Designing a minibinder for an Imm11 family protein

The target is an Imm11 family protein from Bacillaceae, possibly a single domain of it. Its binding site spans several strands, their neighbouring loops and a few helical residues. A 90-residue minibinder meets this surface with one strand and two helices.

Target sequence: MKSEKRLENNEYFIANVLGVIDALNLENSNYSVMDLDGEKIYSVRKYAVSTNKIKYKNVFKLKGDEIPLFVSERFKQLVEESGITGCEFIKIINV

Starting binder: NNNDADGKKGGVYRVRITDPKILAVMRKALDYFEANADKLSKKEKRAAVKKYVADLRAAGASPAAAQIHKDAFEERGLNYLIVYNKKLLQ

Predicted structure:
């Protein structure tokens, strides 16, 4: 069992254990496309995700725009109940 | 079929950072990078990003959270990191 400080070291936000999911729903998102070295990078202003592609996922990232972190309603509630501060949760469109 | 935590149509959320120490580090770095990206050598960019990551850690970011910023720079370059920081600061 590791140190009791693991929770404070962001067990809830460790990106290295997160799945990258091809769930960005471009049809319902507001975005711009940037071409960096032949790769499409989406600059998303208003996120929509396809619900069927994220089923059972509590924490994930989106293919094509992999820096933002997304969480389920249940994960949001668990973080809020734990007393963790320093972040807030912005509801997005799920279709 | 899709059950995001349950059958009650739970929402999906993007996490936004609100810690003022971390936000201050991010804002200062963004201002510097935007003003200087075209003037910095590759070596200077690496040094500036290394400092930025260290400042994030000093402000309370976890090793994993801070590493995400370094990885973005290493894989996609400074201009991408600038765009990313703007997104996080919205």
């Amino acid at each position: 069992m590791k140190s009791e400080k693991r929770l404070e070291n962001n067990e809830y936000f460790i990106a290295n254990v997160l799945g990258v999911i091809d769930a960005l729903n471009l049809e319902n998102s507001n975005y711009s496309v940037m071409d960096l070295d032949g790769e499409k990078i989406y600059s998303v202003r208003k996120y929509a995700v396809s619900t069927n592609k994220i089923k059972y996922k509590n924490v994930f990232k989106l293919k094509g725009d992999e820096i933002p972190l997304f969480v389920s309603e249940r994960f949001k509630q668990l973080v809020e109940e734990s007393g963790i501060t320093g972040c807030e949760f912005i509801k997005i469109i799920n279709v | 079929n899709n059950n995001d935590a349950d059958g009650k149509k739970g929402g999906v959320y993007r996490v936004r950072i609100t810690d003022p120490k971390i936000l201050a580090v991010m804002r200062k770095a963004l201002d510097y990078f935007e003003a200087n990206a075209d003037k910095l050598s590759k070596k200077e960019k690496r040094a500036a990003v290394k400092k930025y990551v260290a400042d994030l850690r000093a402000a309370g970011a976890s090793p994993a959270a801070a590493q995400i910023h370094k990885d973005a720079f290493e894989e996609r370059g400074l201009n991408y990191l600038i765009v990313y920081n703007k997104k996080l600061l919205q």

All structures and changes in binding described here are computed, not measured. Every mutation is in the binder, and each mutant is made from and compared with the reference, the best design so far.

1. In p.Arg76Asp, the mutation removes a helix 4 arginine that forms a salt bridge with target Glu39. Would it hurt the binder's grip? Prediction: yes, it would weaken binding. The mutant cannot be placed confidently on the target, so its contacts are unknown. Putting a negative charge near a glutamate probably turns attraction into repulsion.

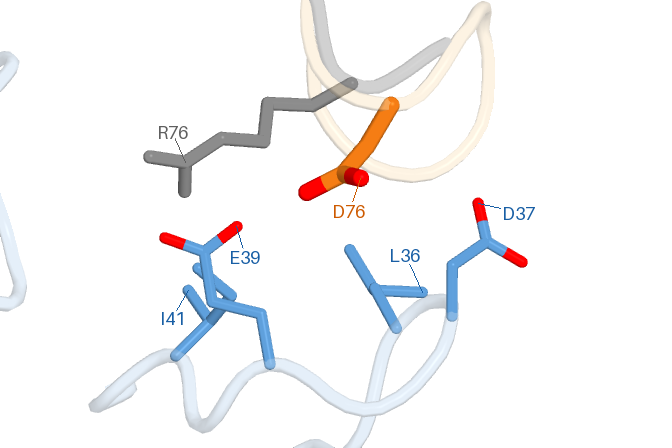
Mutation p.Arg76Asp, laid onto the earlier pose near target Leu36, Asp37, Glu39 and Ile41, with the old side chain gray, the new one orange and target residues blue. In every panel, a dashed line is a polar contact in that particular model; only those that persist from model to model count as bonds in the text.

2. In p.Val12Asn, the original valine sits in the binder's strand against target Val49, Ile54, Phe60, Ile92 and Asn94. Is binding enhanced? Prediction: yes, enhanced. Asparagine touches fewer hydrophobic residues, keeping Phe60 and Ile92, but the position gains hydrogen bonds to target Asn94. The spot seems to accommodate a polar group. This mutant becomes the reference.

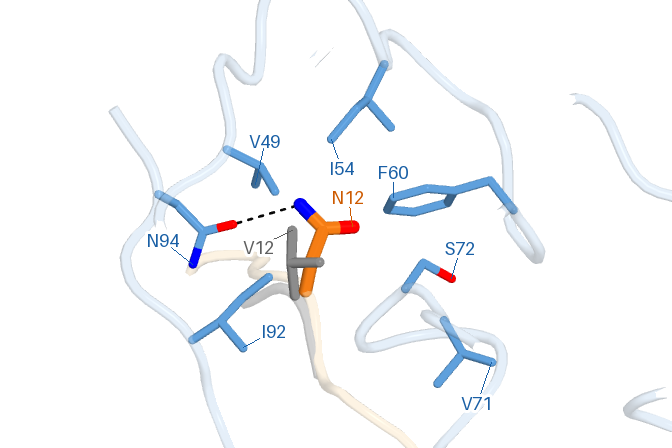
Mutation p.Val12Asn beside target Phe60, Ile92 and Asn94.

3. In p.Tyr80Lys, the helix 5 tyrosine being replaced rests on target Leu36 and Ile67. Would this be a gain or a loss for binding? Prediction: a large loss. Lysine makes no lasting contact with the target. A flexible, charged chain is probably a poor substitute for a broad ring against these hydrophobic residues.

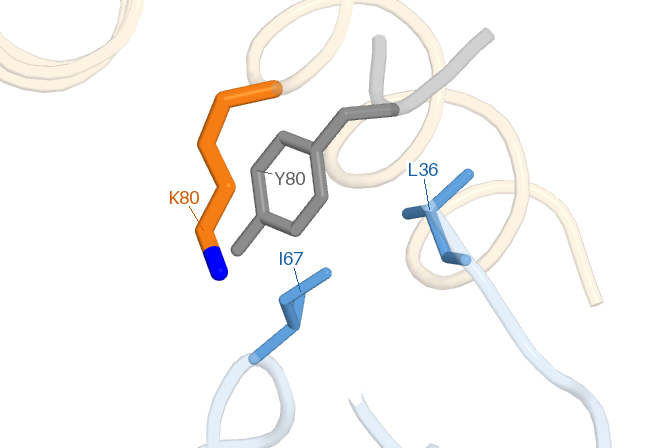
Mutation p.Tyr80Lys with target Leu36 and Ile67.

4. The mutation p.Ser62Leu changes a loop serine that has no stable target contact. Is binding stronger or weaker? Prediction: weaker. Leucine also stays clear of the target. Elsewhere, binder Lys87 loses its hold on target Tyr42 and Ile67, while binder Ile68 and Arg76 find new partners. Any effect appears indirect.

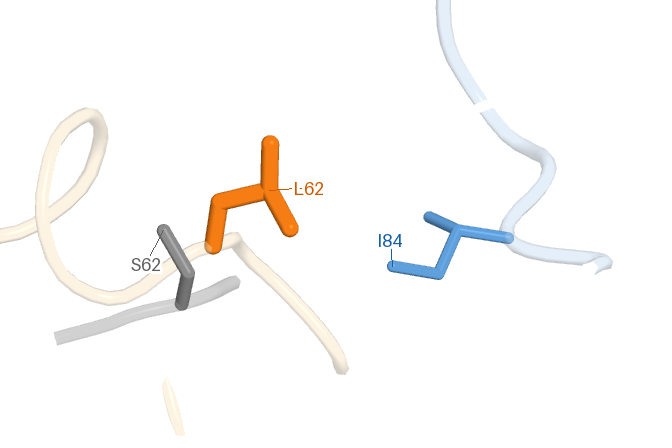
Mutation p.Ser62Leu and target Ile84, with the old binder laid onto the new pose.

5. In p.Tyr13Phe + p.Ala64Glu, the strand tyrosine lies against target Glu73, Lys76, Phe89, Ile90 and Lys91 and hydrogen-bonds to Glu73. The helix 4 alanine is off the interface. In which direction does the pair push binding? Prediction: upward. Phenylalanine keeps the packing without the side-chain hydrogen bond, suggesting that the ring matters more than the hydroxyl. Glu64 makes no steady contact, and binder Asn12 gains a bond to the backbone of target Val71. Neither mutation can be credited alone, and both enter the reference.

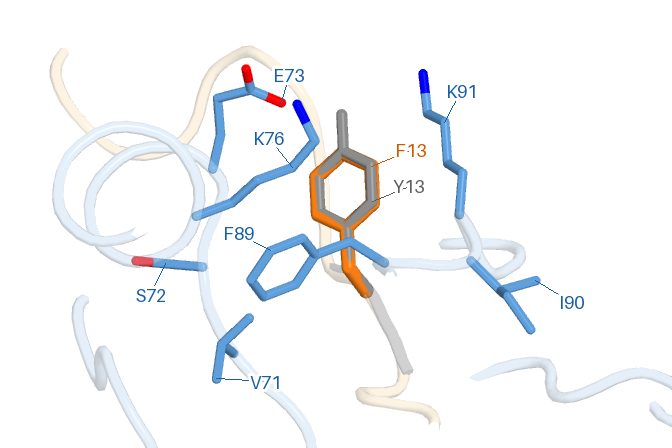
Mutation p.Tyr13Phe among target Glu73, Lys76, Phe89, Ile90 and Lys91.

6. In p.Arg16Leu, the strand arginine touches target Glu88 and Ile90, forming a salt bridge with the former. Would the mutation hurt the binder's grip? Prediction: yes, it would weaken binding. Leucine preserves the backbone pairing and the Ile90 contact but cannot pair with a charge, which likely explains the decline.

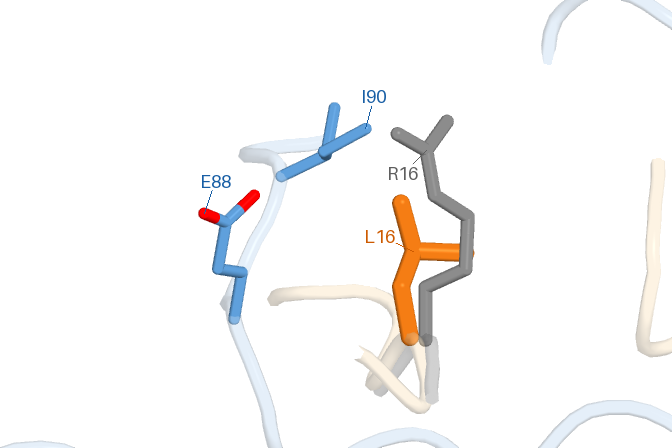
Mutation p.Arg16Leu with target Glu88 and Ile90.

7. In p.Arg14Val + p.Thr18Leu, the strand arginine lies on target Tyr47, Pro68 and Phe70. The loop threonine hydrogen-bonds to the backbone of target Gly86 and Cys87. Is binding enhanced? Prediction: no, greatly diminished. Valine touches target Phe70, Ile90 and Ile92 but no longer reaches Tyr47 or Pro68. Leucine lacks the hydroxyl for threonine's side-chain bonds, and binder Arg16 loses its salt bridge. Either mutation could be responsible.

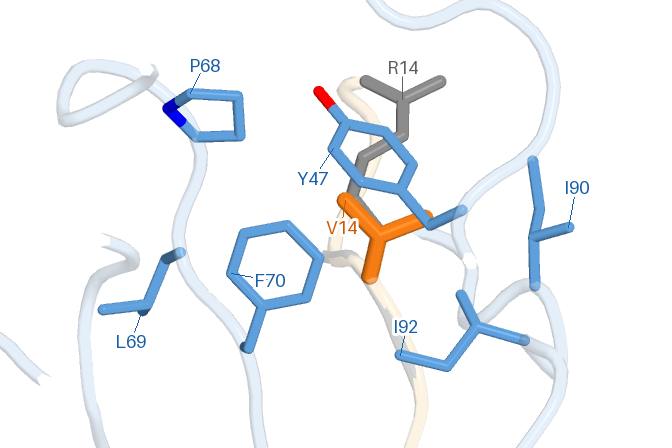
Mutation p.Arg14Val near target Tyr47, Pro68, Phe70, Ile90 and Ile92.

8. Both mutations in p.Tyr80Asp + p.Lys87Ser fall in helix 5. The tyrosine covers target Leu36 and Ile67, while the lysine touches Ile67, bonds to the Tyr42 backbone and forms a salt bridge with Asp65. Would the pair be a gain or a loss? Prediction: a large loss. Aspartate has no steady contact, serine keeps only Ile67, and the binder shifts, losing bonds around its strand too. This fits the earlier cost of removing the ring at position 80, though serine may contribute.

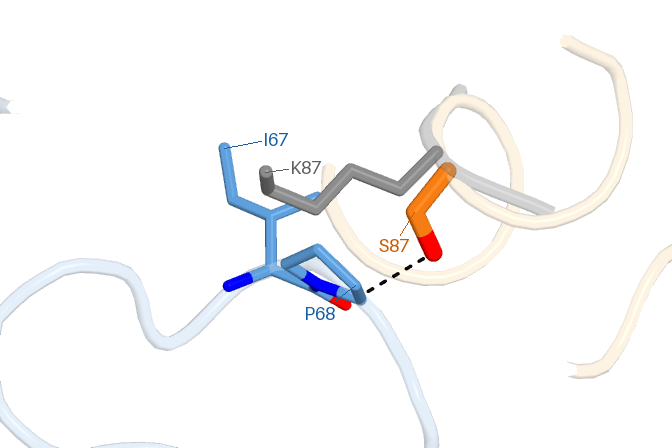
Mutation p.Lys87Ser with target Ile67 and Pro68, the old binder laid onto the new pose.

9. In p.Ile68Ala + p.Leu88Glu, the helix 4 isoleucine has no steady target contact, and the helix 5 leucine touches target Ile67. Is binding stronger or weaker? Prediction: stronger. Binder Glu88 leaves the interface, but binder Ala68, His69 and Ala72 now meet target Ile67, and binder Asp71 meets target Glu66. Helix 5 releases some contact with target Leu36, and binder Arg76 loses its bridge to target Glu39. A smaller residue may let helix 4 settle closer, although the two effects cannot be separated. Both mutations join the reference.

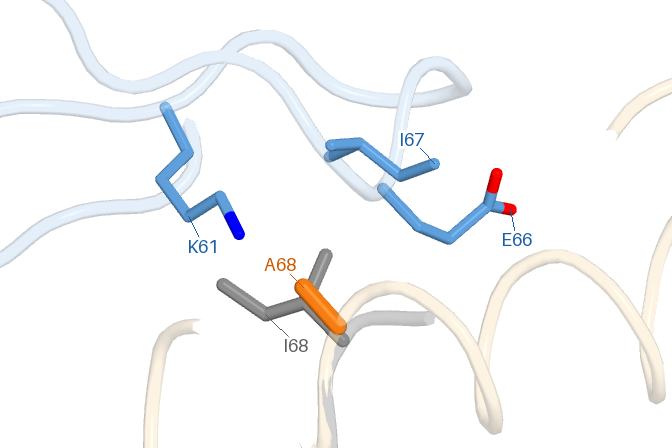
Mutation p.Ile68Ala near target Lys61, Glu66 and Ile67, with the old binder laid onto the new pose.

10. The mutation p.Ile82Leu alters a helix 5 residue that only grazes target Leu36. In which direction does it push binding? Prediction: downward. Leucine makes no lasting contact, and helix 4 loses packing against target Glu66 and Ile67. The different branching may disturb how the helices sit.

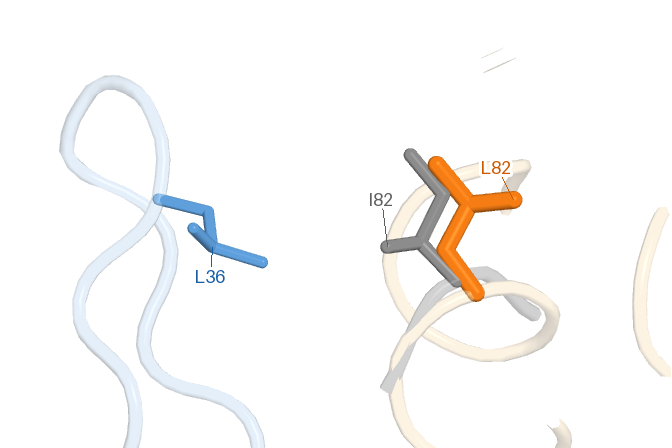
Mutation p.Ile82Leu with target Leu36.

11. In p.Leu81Ile, the original helix 5 leucine just brushes target Ile67. Would the mutation hurt the binder's grip? Prediction: yes, severely. No reliable bound structure emerges. Such a faint contact does not explain the result, but isoleucine branches close to the backbone and may fit the helix or the binder's own packing poorly.

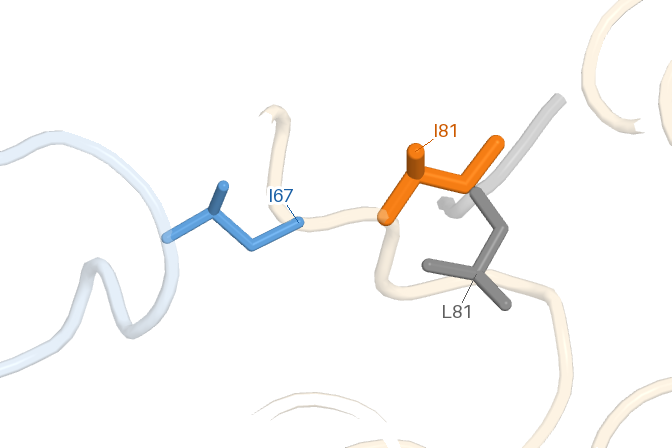
Mutation p.Leu81Ile, laid onto the earlier pose, with target Ile67.

12. In p.Glu64Asp + p.Tyr84Phe, the helix 4 glutamate is off the interface and the helix 5 tyrosine rests on target Ile67. Is binding enhanced? Prediction: no, sharply diminished. Aspartate touches target Glu11, and phenylalanine adds target Pro68 to Ile67, while binder Asp71 and Val83 each lose a contact. Neighbouring acids or the missing hydroxyl could be costly, but the pair leaves this unresolved.

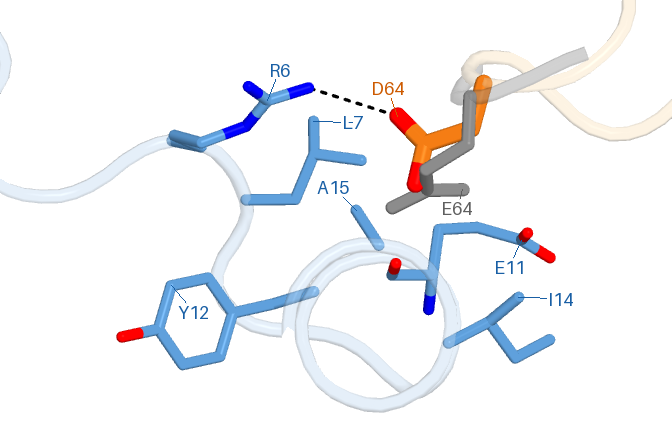
Mutation p.Glu64Asp near target Arg6, Leu7, Glu11 and Tyr12.

13. The mutation p.Asp71Phe replaces a helix 4 aspartate lying against target Glu66. Would it be a gain or a loss? Prediction: a loss. Phenylalanine still touches Glu66, but binder Ala68 and Glu75 lose their packing on that loop, even as helix 5 gains contacts. The bulky ring may unseat helix 4, outweighing any relief from removing a like charge.

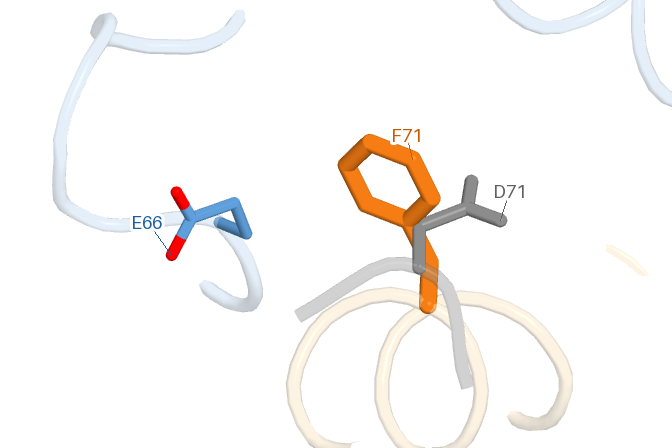
Mutation p.Asp71Phe with target Glu66.

14. In p.Asn12His, the strand asparagine now contacts just target Phe60 and Ile92. Is binding stronger or weaker? Prediction: neither; about equal. Histidine adds packing on target Ile54, Val71 and Ser72 and a hydrogen bond to the Lys57 backbone, while binder Gln90 loses its bond to target Arg45. The position seems to have room for a larger polar residue without rewarding it. The reference keeps asparagine.

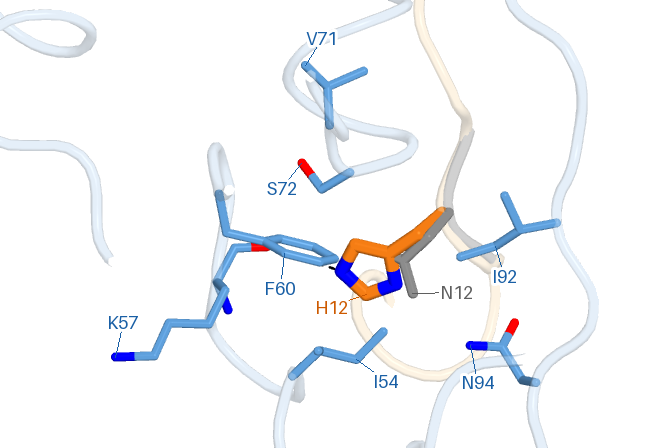
Mutation p.Asn12His among target Ile54, Lys57, Phe60, Val71, Ser72 and Ile92.

15. In p.Asp71Met + p.Tyr84Phe, the aspartate touches target Glu66 and the tyrosine touches target Ile67. In which direction does the pair push binding? Prediction: steeply downward. Methionine makes no stable contact, phenylalanine again adds target Pro68, and binder Asn79 loses target Glu39 and Ile41. Both mutants carrying Phe84 fare badly, which casts suspicion on losing the hydroxyl, but that mutation is never tested alone.

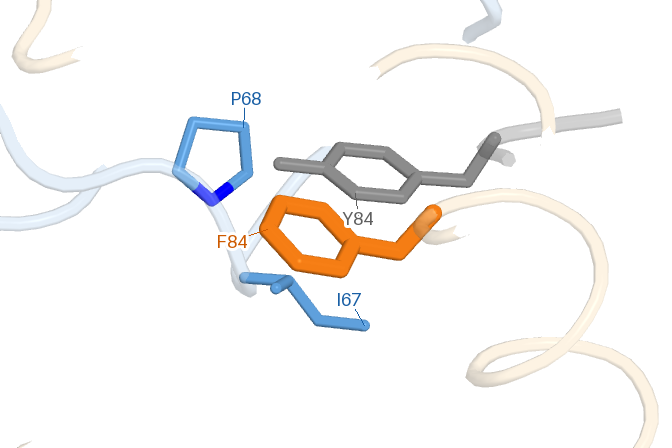
Mutation p.Tyr84Phe with target Ile67 and Pro68.

16. The mutation p.Gln90Arg changes the binder's last residue, which hydrogen-bonds to target Arg45. Would it hurt the binder's grip? Prediction: yes, it would weaken binding. The new arginine has no steady contact, and binder Asn79 again loses its hold on target Glu39 and Ile41. Repulsion between the two arginines is a plausible cause.

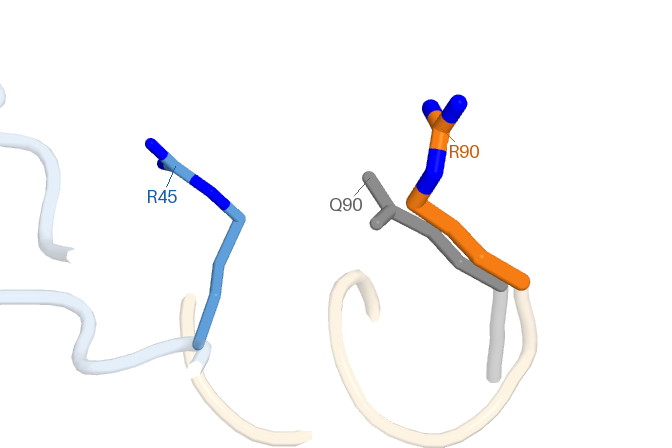
Mutation p.Gln90Arg with target Arg45.

17. In p.Arg14Lys + p.Glu64Gly, the strand arginine lies across target Tyr47, Pro68 and Phe70, and the helix 4 glutamate has no steady partner on the target. Is binding enhanced? Prediction: no, greatly diminished. Lysine retains the same partners and glycine gains none, but helix 4 loses contacts with target Gly64 and Glu66. Glycine may loosen the helix, or lysine may cover the aromatic rings less well than arginine's flat tip.

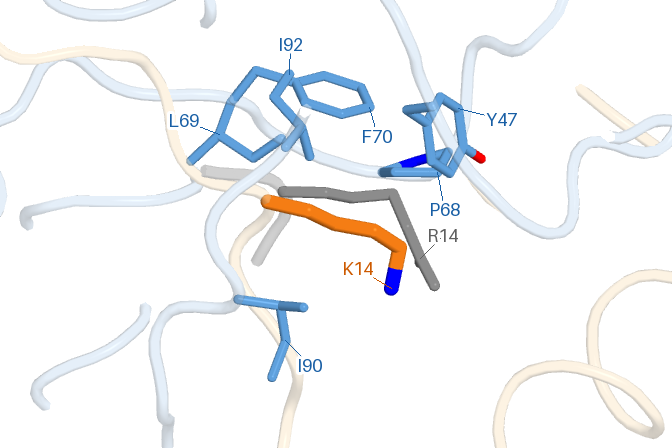
Mutation p.Arg14Lys near target Tyr47, Pro68 and Phe70.

The best design overall is mutant 9, carrying p.Val12Asn + p.Tyr13Phe + p.Ala64Glu + p.Ile68Ala + p.Leu88Glu. It is predicted to bind far better than the starting binder, with a confidently modelled interface.

Final binder: NNNDADGKKGGNFRVRITDPKILAVMRKALDYFEANADKLSKKEKRAAVKKYVADLRAAGASPEAAQAHKDAFEERGLNYLIVYNKKELQ

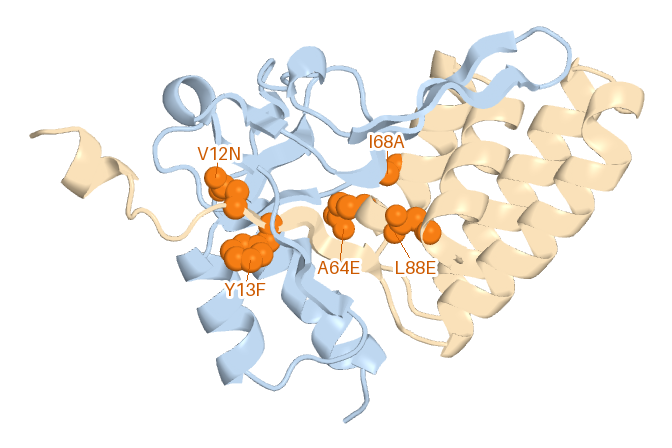
The whole final complex, with the target pale blue, the binder pale orange and side chains that differ from the start as orange spheres.

The predictions favor a binder strand that pairs backbone to backbone with target Leu69, Val71, Glu88, Ile90 and Ile92. Along it, they favor polar asparagine or histidine at 12, an aromatic ring at 13 and arginine at 16, opposite target Glu88. The best design also keeps Arg14 across the target's aromatic rings, Val15 against its hydrophobic residues and Thr18 bonded to its backbone, though none of these is tested alone.

On the helices, the predictions favor close packing around target Glu66 and Ile67, with small Ala68 and Ala72 in the best design, and Arg76 facing the target's acidic residues. They also favor keeping binder Tyr80, Leu81, Ile82, Gln90 and, less certainly, Tyr84. They argue against an acid at 76, a charge replacing the ring at 80, a bulky hydrophobic residue at 71 and arginine facing target Arg45. Even conservative swaps at positions that hardly touch the target can lower predicted binding.